# A helical minibinder against a YCII-related domain-containing protein

The binder covered a largely helical face of its target, a YCII-related domain-containing protein. Small hydrophobic side chains lay in the middle of this face, with acidic residues along its edge and at both ends. Structures and changes in binding all came from a computer model, and none was measured at the bench.

Target sequence: MFVISLTYKKPLADVELHLAAHIAYLDAYYAKGVFIASGRKVPRTGGVIFAKAESRAVLEAILQQDPFYIEDVVEFDVVEFVPTKAAPGLEQLIEVL

Starting binder, 81 residues: SNLELMSEEEQEELLEELLSALVTNLNTFRRRLRAAGGDGERRASLRRRINKTENHIIRVFRDFGYSEEEAKAFVRAVLAS

Two binder helices lay across the target's Ala57, Val58 and Ala61. The binder's N-terminal loop met target Glu54 at one end, and a pair of binder arginines reached the target's Tyr69 to Asp72 stretch at the other.

## The polar rim

Trial 1 made the substitution E17D in the binder's first helix, where the glutamate formed a salt bridge with target Lys32. The design ranked about the same, and the starting sequence remained the running best. The shorter aspartate found no lasting partner, suggesting that the bridge contributed little.

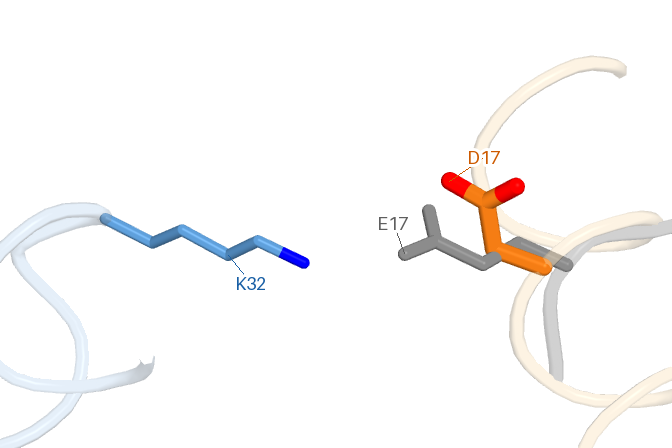
E17D near target Lys32, with the old side chain in gray, the new one in orange and target residues in blue. These views use one predicted model apiece and draw its polar contacts as dashes; some don't hold up in repeat predictions, and the text doesn't count them.

Trial 2 combined R32K and R49K. Binder Arg32 hydrogen-bonded to the backbone of target Ile70 and paired with Glu71, while Arg49 bonded to the target backbone at Tyr69 and Ile70. Predicted affinity fell sharply. Both lysines formed salt bridges, but neither bonded to the Ile70 backbone. Charge alone was apparently insufficient, perhaps because lysine lacks arginine's broad array of hydrogen-bond donors.

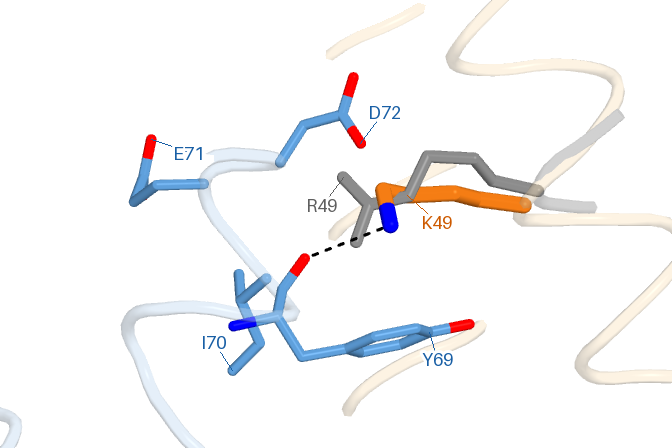
R49K beside target Tyr69, Ile70, Glu71 and Asp72.

## The N-terminal loop and the central helix

Trial 3 paired N2L with N25Y. Binder Asn2 made a backbone-to-backbone hydrogen bond with target Glu54, and Asn25 bonded to the backbone of target Gln64. The pair was strongly disfavored by the calculation, which could no longer place the binder reliably. Tyrosine may have been too bulky, although either substitution could have been responsible.

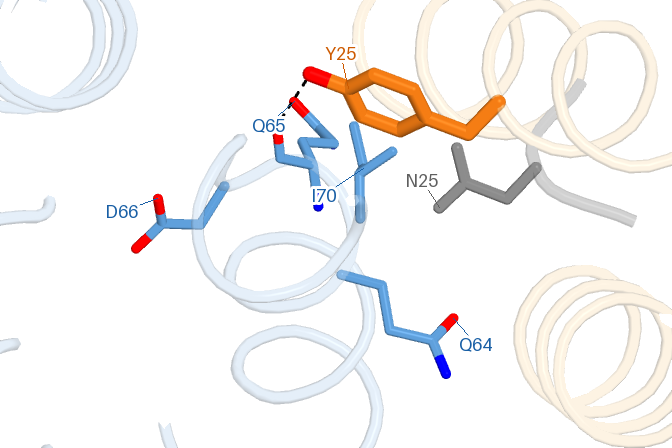
N25Y with target Gln64, Gln65, Asp66 and Ile70.

Trial 4 introduced N2R and L3I, at loop positions that both rested against target Glu54. This was a better predicted binder and became the running best. Arg2 kept the backbone bond, while Ile3 only grazed the target. A positive charge might have suited the acidic surroundings, but the contacts offered no clear explanation.

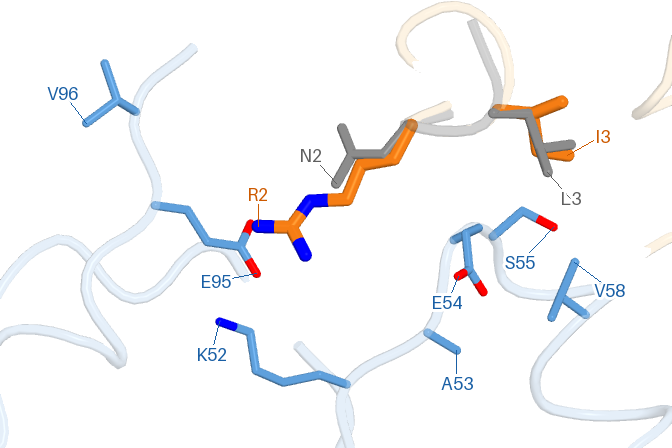
N2R and L3I near target Ala53, Glu54, Ser55, Val58 and Glu95.

In trial 5, M6L replaced a loop methionine that brushed target Glu54, and H56K replaced a second-helix histidine that lay against target Glu60, Ala61 and Gln64 within a network of hydrogen bonds. Predicted affinity increased, and both substitutions were carried forward. Leu6 settled against Glu54, while Lys56 gave up the hydrogen bonds and took over the salt bridge to Glu60 from binder Arg59. Either the packing or the new pairing could have helped.

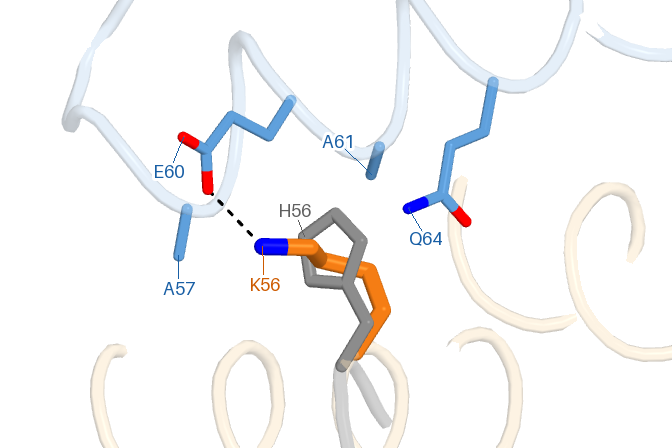
H56K among target Ala57, Glu60, Ala61 and Gln64.

## The hydrophobic contacts

Trial 6 joined L14F with S45D. Binder Leu14 leaned on target Glu54, and Ser45 lightly touched target Asp72. The design ranked far worse and had no dependable binding pose. Crowding by the ring and repulsion between the two aspartates were both plausible causes.

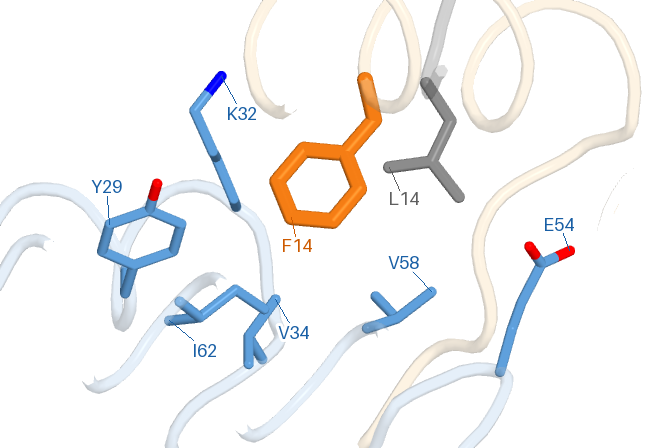
L14F with target Tyr29, Lys32, Val34, Glu54, Val58 and Ile62.

Trial 7 made F64H alone, at a second-helix phenylalanine that only skimmed target Val58. It was a much poorer predicted binder, and its placement was uncertain. So light a contact hardly explained this; the hydrophobic ring may have supported the binder's own core in a way that polar histidine could not.

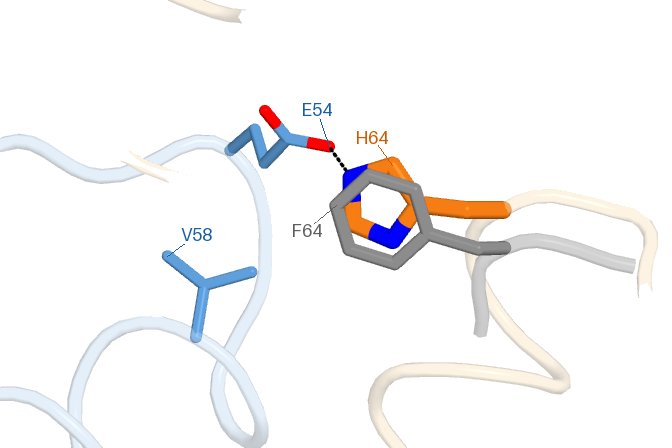
F64H near target Glu54 and Val58.

Trial 8 changed the first helix with L22F and F29N. Leu22 sat against target Ala61 and Gln64, and Phe29 against target Tyr69 and Ile70. Predicted affinity decreased greatly, and no convincing complex emerged. One substitution added bulk and the other removed a hydrophobic surface, so either could have spoiled the fit.

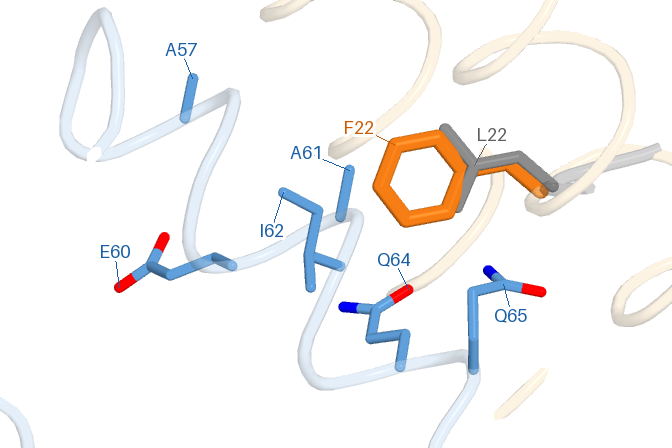
L22F, with the variant laid onto the earlier design's pose, near target Glu60, Ala61, Gln64 and Gln65.

Trial 9 tested L14I by itself, at the binder leucine beside target Glu54. It ranked worse. Isoleucine made only a glancing contact, and the distant salt bridge from binder Arg49 to target Asp72 disappeared. The position seemed sensitive to shape, since the two side chains differ only in branching.

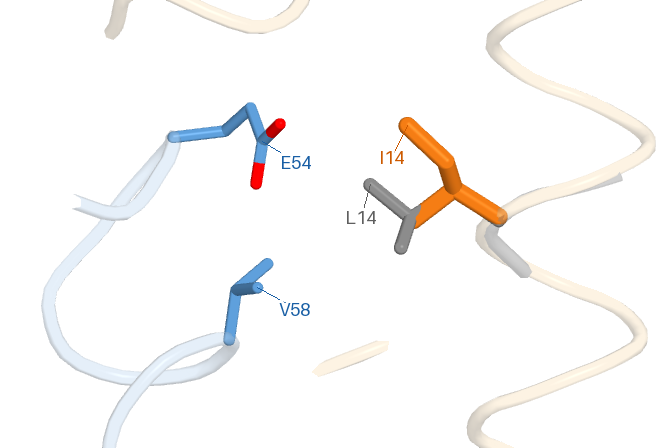
L14I beside target Glu54 and Val58.

## The second helix and the outer surface

Trial 10 made K56T, replacing the binder lysine that paired with target Glu60 and touched Ala61 and Gln64. The calculation favored it, making it the running best. Threonine kept the packing against Ala61 and Gln64 and hydrogen-bonded to the latter. Binder Arg59 regained Glu60, and binder Lys52 came to rest on target Tyr69. A compact polar residue probably fitted here while leaving Glu60 to its neighbor.

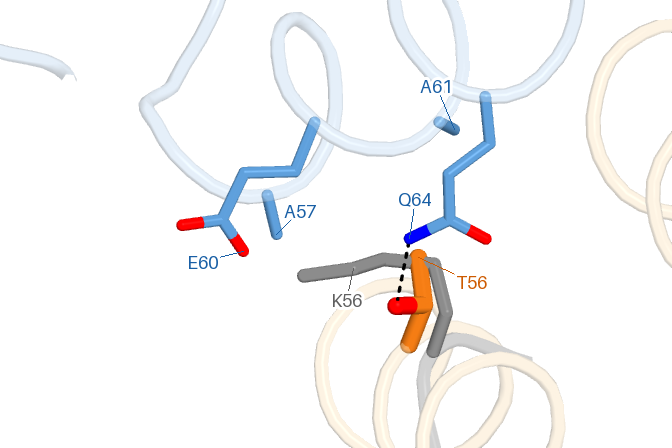
K56T among target Ala57, Glu60, Ala61 and Gln64.

Trial 11 combined R59D, at the arginine bridging to target Glu60, with E69A, at a third-helix position without steady target contact. Predicted affinity was essentially unchanged, and neither was kept. Asp59 just brushed target Ala57, and Ala69 stayed clear. The bridge appeared dispensable, even with the charge reversed.

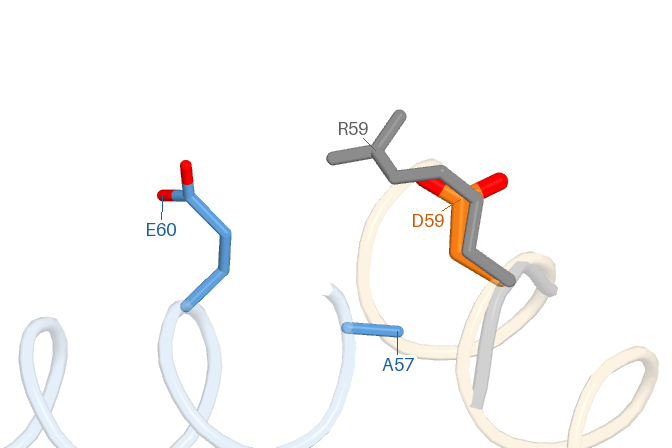
R59D near target Ala57 and Glu60.

Trial 12 made R34A and E54K, in the binder's first and second helices, where neither residue had a regular partner on the target. The ranking held level, so the running best stood. The new side chains also stayed off the interface, which probably explained the tolerance.

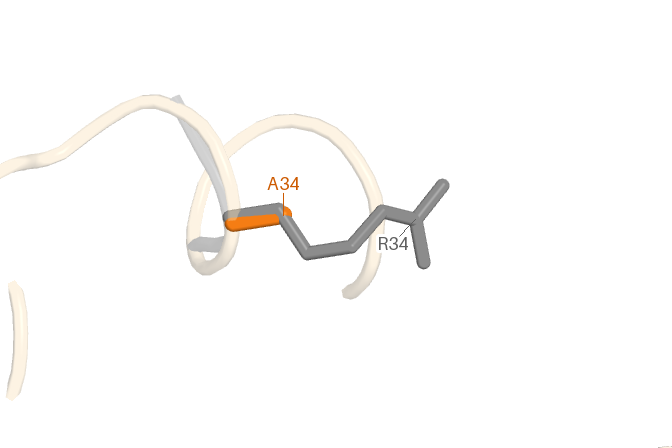
R34A, with no target residue close enough to be drawn.

## The flanks of the site

Trial 13 paired the reversion R2N with V60L. Binder Arg2 now had a salt bridge to target Glu95 as well as its backbone bond to Glu54, and Val60 touched target Ala57. The design ranked about the same and was not adopted. Asn2 kept the backbone bond and lay against target Val96 and Leu97, while Leu60 also reached Val58. The added packing may have offset the lost bridge, or the bridge may have mattered little.

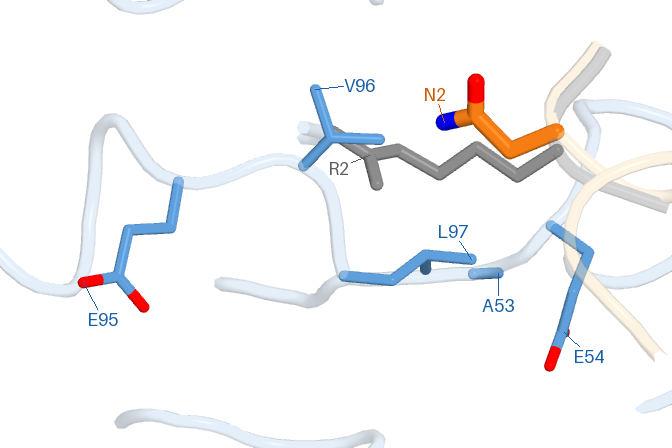
R2N with target Ala53, Glu54, Glu95, Val96 and Leu97.

Trial 14 combined L14F, beside target Glu54, with R59Q, opposite target Glu60. Predicted affinity was lower. Phe14 added contact with target Val58, and Gln59 lost the salt bridge. Because aspartate had been tolerated at 59, the phenylalanine was the likelier cause, despite touching more of the target.

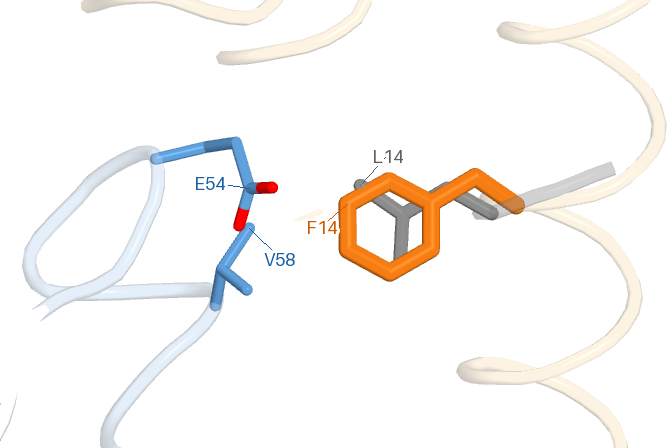
L14F against target Glu54 and Val58.

Trial 15 made I3N and N25Q. Binder Ile3 rested on target Glu54, and Asn25 bonded to the backbone of target Gln64. The result ranked far worse. Asn3 lost hold of the target, and Arg2 lost both its backbone bond and its salt bridge. The longer Gln25 bonded to the Gln64 side chain instead of the backbone. Both the loosened loop and the shifted bond could have contributed.

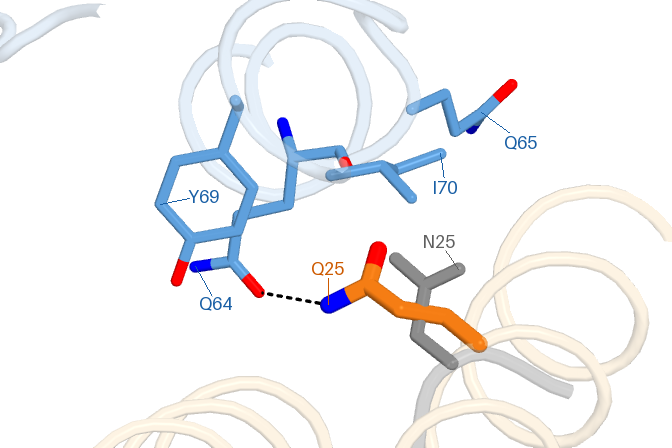
N25Q near target Gln64, Gln65, Tyr69 and Ile70.

Trial 16 introduced R32E and R49D at the binder arginines that bonded to the target backbone at Ile70 and Tyr69. The calculation disfavored it. Neither acid kept a steady contact, and binder Phe29 and Ser45 lost their partners too. Carboxylates could not donate those hydrogen bonds and were probably repelled by target Glu71 and Asp72. Unexpectedly, the penalty was milder than for the lysines, though the parent designs differed.

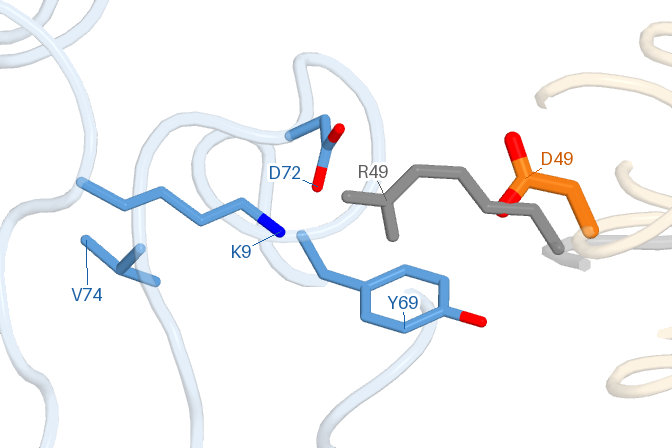
R49D with target Lys9, Tyr69, Asp72 and Val74.

Trial 17 combined S1N and I3S in the binder's loop, where Ser1 grazed target Glu54 and Ser55, and Ile3 lay against Glu54. It was a poorer predicted binder. Neither new residue held the target, and Arg2 again lost its bonds to Glu54 and Glu95. Together with trial 15, this suggested that a hydrophobic residue at position 3 helped seat the loop.

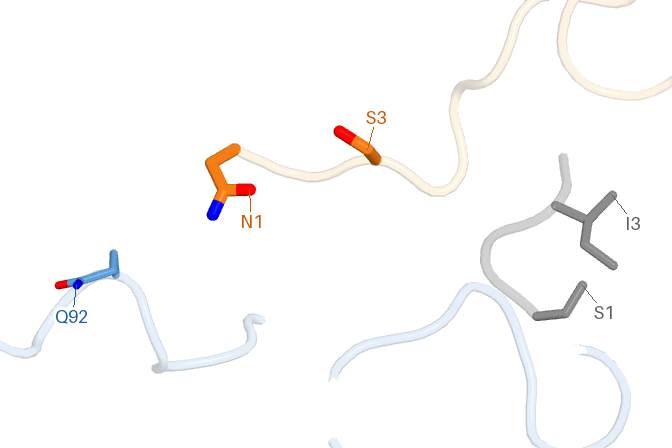
I3S and S1N, with the old binder laid onto the new pose and target Gln92 drawn.

## The whole interface

The best design overall came from trial 10. It differed from the start by N2R, L3I, M6L and H56T, ranked far better, and had a confidently modelled interface.

Final binder: SRIELLSEEEQEELLEELLSALVTNLNTFRRRLRAAGGDGERRASLRRRINKTENTIIRVFRDFGYSEEEAKAFVRAVLAS

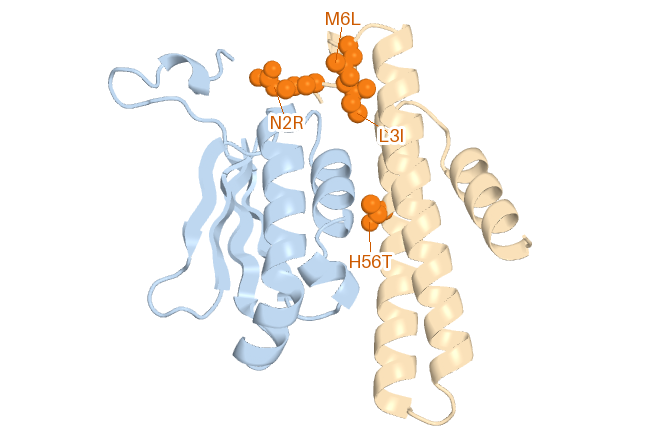
The final complex, with the target in pale blue, the binder in pale orange and side chains that differ from the start as orange spheres.

At the target's Glu54 end, the predictions favored a binder loop held by a backbone bond from position 2, with a hydrophobic residue at 3 and leucine at 14. In the middle, they favored small, polar threonine at binder position 56, against target Ala61 and Gln64, and retaining Phe64. At the other end, they favored binder Arg32 and Arg49, bonded to the target backbone beside Glu71 and Asp72. Binder Leu22, Asn25, Phe29 and Ser45 also seemed worth keeping, although none was changed alone.

The salt bridges from binder positions 2, 17 and 59 appeared optional. The calculation disfavored designs with lysines or acids in place of the arginine pair, polar residues at 3 or 64, isoleucine at 14, or new aromatic rings at 14, 22 or 25. Overall, the predictions favored well-fitted side chains and hydrogen bonds to the target's backbone over added bulk or charge pairing alone.